The binder covered a patch of strands and loops on an oxidized purine nucleoside triphosphate hydrolase from Sulfolobus, where nonpolar side chains lay among charged ones. None of these binders was made or tested; all structures and binding effects were computed.

Target sequence: MYTCITLVLNKDKILMIYKKRGLGRGLFSFPGGKVEHGENGKECAIRELKEETMLIAKEVECAGKILFKVDGEDAETMEVYIVRKFEGIPMETDEAIPIWVNIDEIPYDKMWEDDKHWVPLVIEGRKIECEFYFSNNWEKFDGGSCIFK

Starting binder: PPPRVYDEDDQELLFRLLIELMDFMERVDAESTGGDAARRARREAIMEEYLERIRERVEAHREERNRSGGRPR

Computed backbone of the complex, before any changes:
């Protein structure tokens, strides 16, 4: 399965969402979702950002990718994007509540456990390739690592 | 209903309240009894009710600021 995730940066703040539905409901995360048929990862990032927050990305930069393995098998490849230029004001949707969070106040203990291992690298401007392992159908984090440039 | 927009002061309150909700839900999960389906249903109902209370508190705080013309601390 292919997915996209987008880190929107504005000065010292990053746009997060509080998930209201789906996998990861009740966690802070970032805009993203499944890559649809006939769509590439960048198109996914633009579409999901608009659907979840109403923001329109003006420039989209690839920041890398993450392979997730669940119960020993490849489950998801997530493409990571950065957006620094956008139009609009974030709005709550049925899917999510968007919130500008100071980068030094990112609530990692309220997020997917892998995020603390890669999000700081991307914020620093690094291009990443990571692999993370989960078990018990995503319920248990088993570690992983990142290569970054 | 129109989309909700949270200004900078509203976002600070909203963020704090969402953190409190997540802390509360961790305690509920730790103290839960019953099967997985019952636990999920209880968690979901509590989360939905609490989210509505959060929205109401943020809206009331905004209305109070607009009447006073200042930012509370």
């Amino acid at each position: 399965m292919y997915t996209c995730i987008t880190l929107v940066l504005n000065k010292d703040k990053i746009l997060m969402i509080y998930k209201k539905r789906g996998l990861g409901r009740g966690l802070f995360s970032f805009p993203g979702g499944k890559v649809e048929h006939g769509e590439n990862g960048k198109e996914c990032a633009i579409r999901e950002l608009k659907e979840e927050t109403m923001l329109i990305a003006k420039e989209v930069e690839c920041a890398g990718k993450i392979l997730f393995k669940v119960d020993g098998e490849d489950a998801e490849t997530m493409e990571v994007y950065i957006v620094r230029k956008f139009e609009g004001i974030p709005m709550e949707t049925d899917e999510a509540i968007p919130i500008w969070v100071n980068i030094d106040e990112i609530p990692y203990d309220k997020m997917w456990e892998d995020d603390k291992h890669w999000v700081p690298l991307v914020i620093e401007g690094r291009k990443i390739e990571c692999e993370f392992y989960f078990s018990n159908n995503w319920e248990k984090f088993d570690g992983g690592s990142c290569i970054f440039k | 209903p129109p989309p909700r927009v949270y200004d900078e002061d509203d976002q600070e309150l909203l963020f704090r309240l969402l953190i409190e909700l997540m802390d509360f839900m961790e305690r509920v999960d730790a103290e839960s009894t019953g099967g997985d389906a019952a636990r999920r249903a209880r968690r979901e109902a509590i989360m939905e009710e609490y989210l509505e209370r959060i929205r109401e508190r943020v809206e009331a705080h905004r209305e109070e600021r607009n009447r006073s013309g200042g930012r509370p601390r």

The starting binder met the target with an N-terminal loop and two helices. Each trial changed the reference, meaning the best design so far, which was initially this starting sequence.

## Trial 1: R4V

Binder R4, in the N-terminal loop, made a backbone hydrogen bond and a salt bridge with target E92. With R4V, the predicted interaction kept the strength of the reference, which stayed in place. Valine retained the backbone bond, so the salt bridge appeared dispensable.

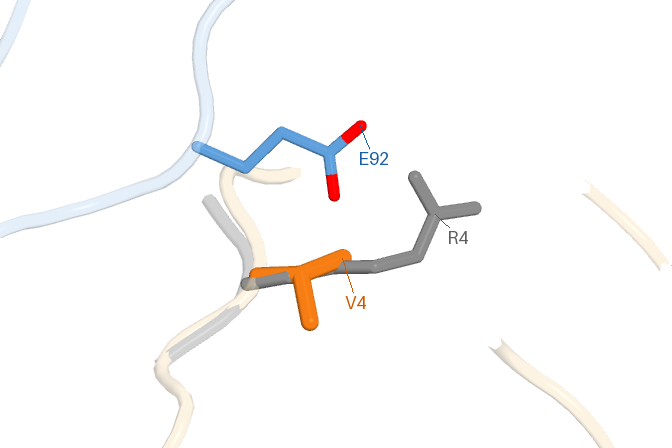
R4V beside target E92, with the old side chain gray, the new one orange and target residues blue. Here and below, any dashes link polar atoms that lie close in one sampled model; only those that persist from model to model count as bonds in the text.

## Trial 2: I19R

In the first helix, binder I19 lay against target F28, P107 and K110. Versus the reference, the I19R variant was predicted to be an equally good binder, and it was set aside. Arginine still touched F28 and K110, though not P107. Its long hydrocarbon stem probably stood in for isoleucine.

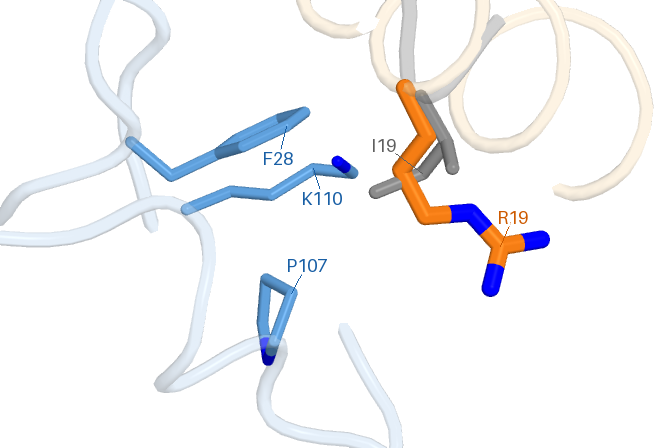
I19R with target F28, P107 and K110.

## Trial 3: Y6R/L51F

Binder Y6, in the loop, hydrogen-bonded to target E92, while binder L51, in the second helix, rested on target Y18. Y6R/L51F weakened predicted binding and was dropped. The variant could not be placed reliably on the target, so no contacts explained the loss, and either replacement could have been responsible.

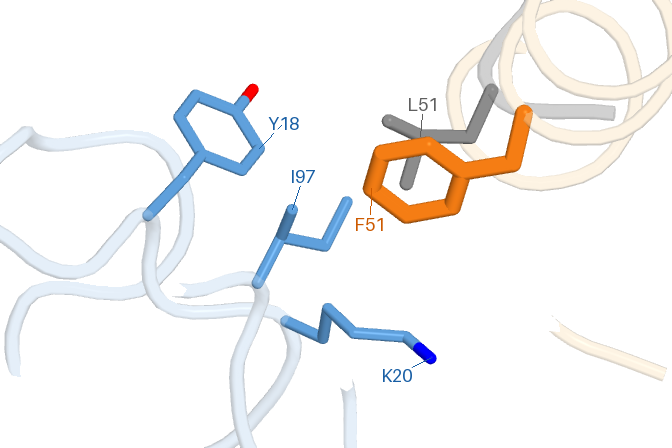
L51F with target Y18, K20 and I97.

## Trial 4: L21V

Binder L21, in the first helix, only grazed target Y18. L21V seemed not to matter for predicted binding, and leucine stayed. The shorter valine had no persistent contact with the target, suggesting that this position contributed little.

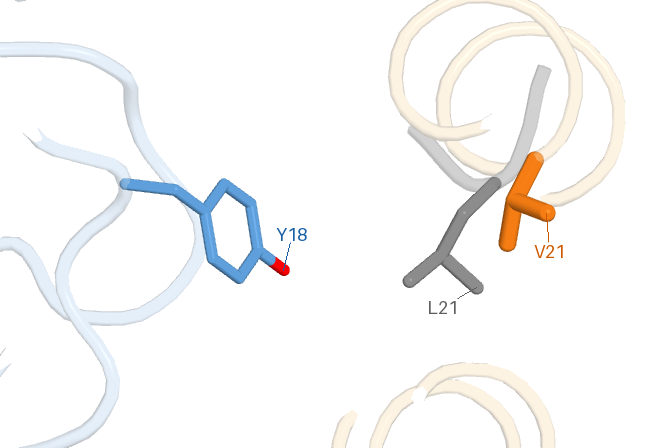
L21V near target Y18.

## Trial 5: M47Q

Binder M47, in the second helix, leaned on target R25. With M47Q, the modelled hold on the target tightened, and this variant became the reference.

Glutamine packed against target Y18 and hydrogen-bonded both to it and to the backbone of target K20. Binder Y6 and L18 also came to rest on target I97. An amide can donate and accept hydrogen bonds, which likely suited these polar groups better than methionine did.

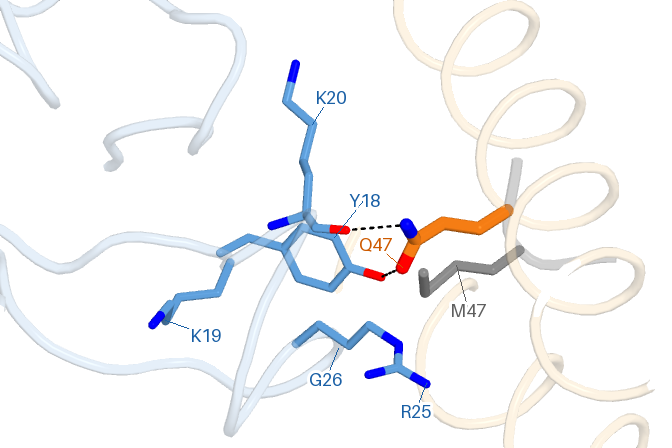
M47Q with target Y18, K19, K20, R25 and G26.

## Trial 6: R4E/Q47N

Binder R4 had its backbone bond to target E92, and binder Q47 engaged target Y18 and K20. The R4E/Q47N variant matched the reference in predicted strength and was not kept. Asparagine preserved the Y18 contacts but lost the K20 bond. E4 made no lasting contact, perhaps repelled by E92, and neighboring loop contacts lapsed. The contacts did not explain why these losses were tolerated.

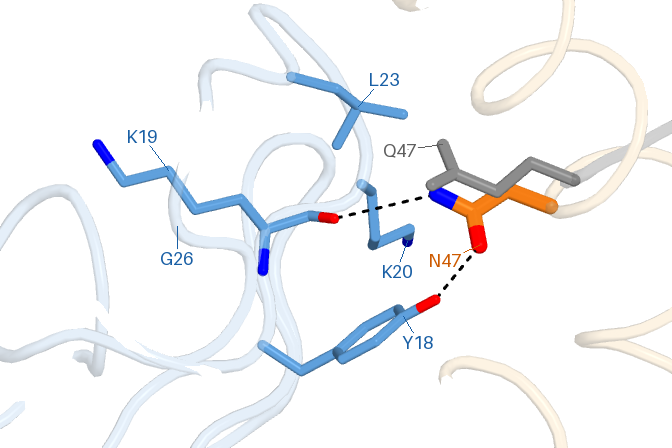
Q47N with target Y18, K19, K20, L23 and G26.

## Trial 7: I19R/M22S

Binder I19 now touched target F28 and K110, and binder M22, a helical turn away, lay against target Y18, L27, F28 and K110. The I19R/M22S variant was predicted to be the stronger binder and became the reference.

Arginine kept the contacts of isoleucine. Serine still touched K110 and hydrogen-bonded to the backbone of target G26, an opportunity a small hydroxyl side chain could plausibly take. I19R alone had been neutral in an earlier background, but M22S was never tried alone, so the gain belonged to the pair.

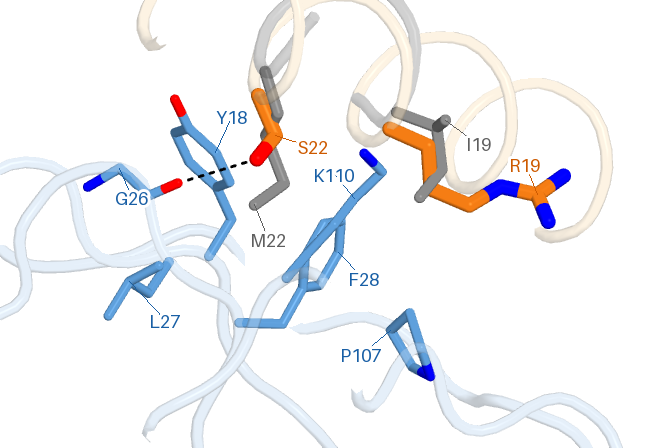
I19R/M22S with target Y18, G26, L27, F28, P107 and K110.

## Trial 8: L51Y

By this point, binder L51 sat against target K20 and I97. L51Y weakened computed binding, so leucine remained. Tyrosine added contact with target Y18, but binder Q47 lost its hydrogen bonds to Y18 and K20. The ring may have crowded the glutamine, a reading compatible with the earlier loss for Y6R/L51F.

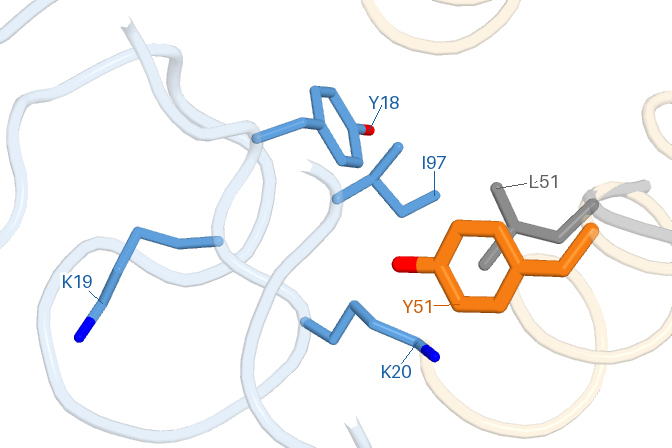
L51Y with target Y18, K19, K20 and I97.

## Trial 9: F15Y

Binder F15, in the first helix, nestled among target F28, I99, V101 and P107. F15Y seemed to make no difference to predicted binding and was not adopted. Tyrosine kept that packing and hydrogen-bonded to the backbone of target E105. The new bond may only have repaid the cost of removing water from the hydroxyl.

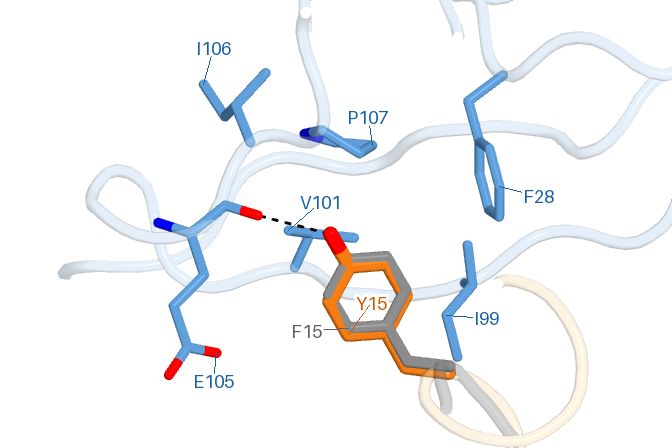
F15Y with target F28, I99, V101, E105, I106 and P107.

## Trial 10: R4L

Binder R4 lay against target E92 and still shared a backbone bond with it. With R4L, the modelled hold was unchanged, and so was the reference. Leucine kept the backbone bond and reached target I97, while binder Y6 shifted from I97 toward target I89 and P90. The loop apparently exchanged one set of contacts for a comparable one.

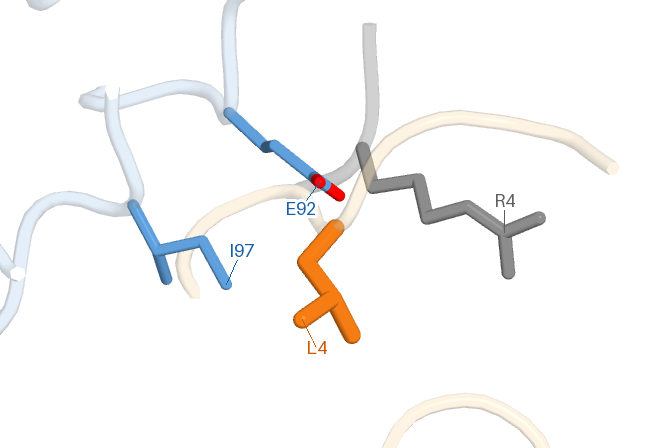
R4L with target E92 and I97.

## Trial 11: Q11F

Binder Q11, in the first helix, touched target I99 and W100 and hydrogen-bonded to the W100 backbone. The predicted interaction of the Q11F variant lost strength against the reference, which was retained. Phenylalanine touched the same residues but could not form the bond. Covering a backbone polar group without giving it a partner was the likely cost.

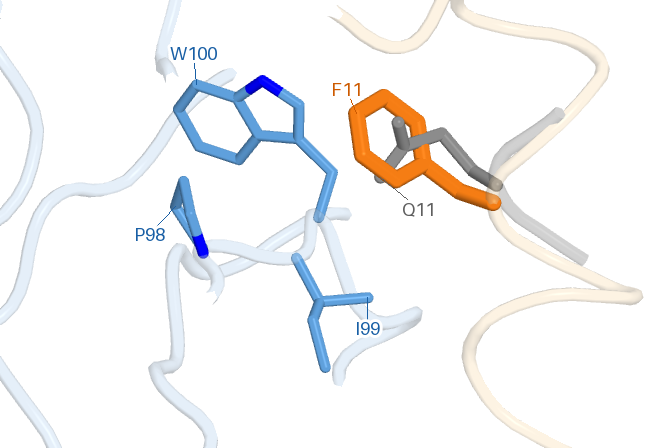
Q11F with target P98, I99 and W100.

## Trial 12: Q11L

Binder Q11, with its packing and its bond to target W100, was next replaced by leucine. The Q11L variant was predicted to be a far weaker binder than the reference and was discarded. No dependable bound arrangement emerged. Both nonpolar replacements removed the amide, suggesting that its hydrogen bond helped anchor the helix, although this did not explain why leucine fared worse.

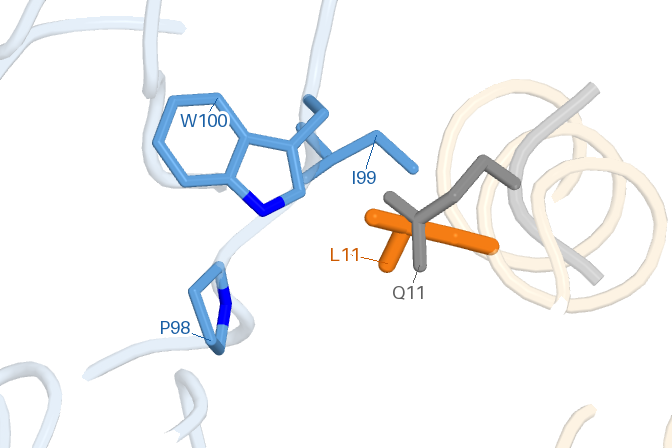
Q11L, laid onto the earlier design's pose, with target P98, I99 and W100.

## Trial 13: F15L

Binder F15 still occupied the patch formed by target F28, I99, V101 and P107. F15L strengthened predicted binding, giving a new reference.

Leucine kept contact with F28, I99 and V101 but released P107. Binder R19 moved from target K110 onto P107 and formed a salt bridge with target D109, while binder E26 paired with K110. The smaller side chain may have freed room for arginine that neither aromatic ring allowed.

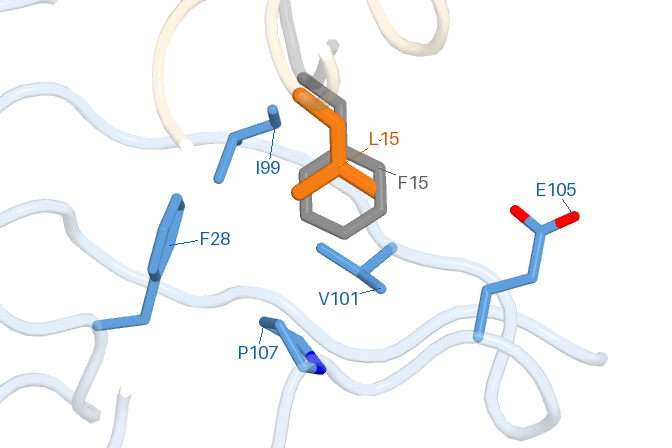
F15L with target F28, I99, V101, E105 and P107.

## Trial 14: E44F

Binder E44, in the second helix, just brushed target R21. E44F seemed not to affect predicted binding and was left out. The ring settled against R21, as aromatic rings often do with arginine, but this contact was probably too peripheral to add much.

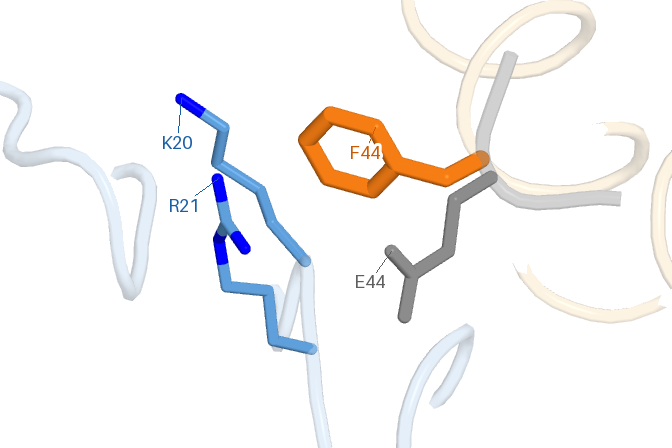
E44F with target K20 and R21.

## Trial 15: E26D

Binder E26, in the first helix, formed a salt bridge with target K110. With E26D, the modelled hold loosened, so glutamate stayed. Aspartate kept that bridge, but another, between binder D29 and target R25, disappeared. Being shorter and less favorable in helices, aspartate may have shifted this part of the binder.

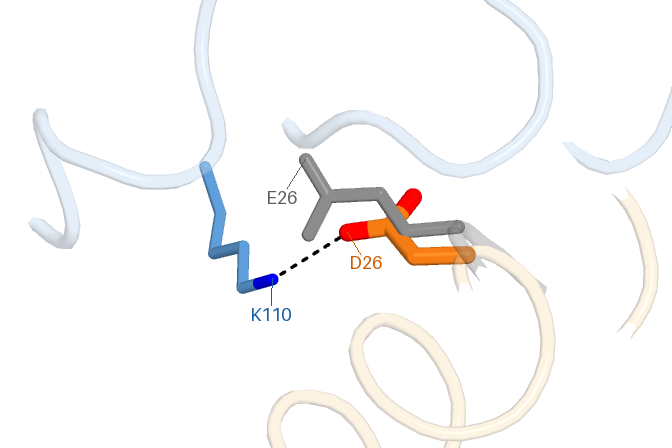
E26D beside target K110.

## Trial 16: R73N

Binder R73, the C-terminal residue, had no regular contact with the target. The R73N variant kept the predicted strength of the reference and did not replace it. Asparagine also stayed clear of the target, which probably explained the indifference.

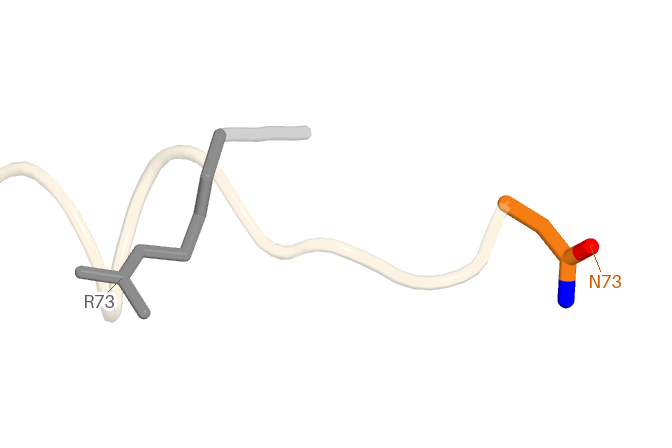
R73N, with the old binder laid onto the new pose and no target residue close enough to be drawn.

## What the predictions favored

The best design, from trial 13, carried F15L/I19R/M22S/M47Q. It was predicted to bind far better than the starting binder, with a confidently modelled interface.

Final binder: PPPRVYDEDDQELLLRLLRELSDFMERVDAESTGGDAARRARREAIQEEYLERIRERVEAHREERNRSGGRPR

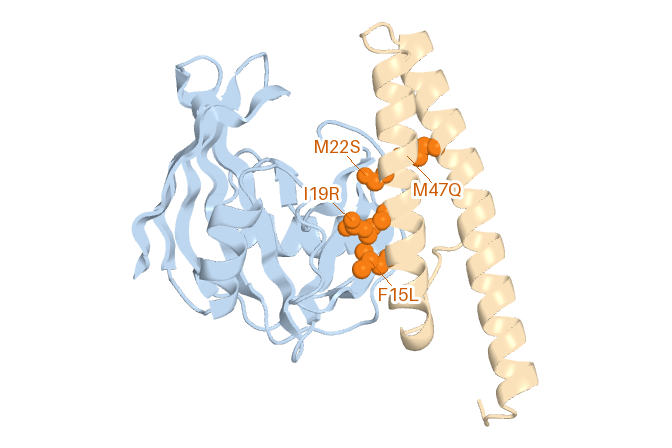
The whole final complex, with the target pale blue, the binder pale orange and side chains that differ from the start as orange spheres.

The predictions favored a nonpolar core bordered by well-placed hydrogen bonds. Binder L14, L15, L18 and L51 together covered target Y18, F28, I97, I99 and V101, with leucine preferred to aromatic residues at 15 and to tyrosine at 51. Binder position 11 called for glutamine, which reached the target W100 backbone, and position 47 for an amide beside target Y18. Binder S22, bonded to target G26, was favored together with R19.

At the charged rim, binder R19 faced target D109, binder D23 and E26 faced target K110, and binder D29 faced target R25. Binder positions 4, 21, 44 and 73 tolerated the replacements tried. The predictions argued against nonpolar side chains at 11, a shorter acid at 26, and added bulk at 51 that could disturb the hydrogen bonds of Q47.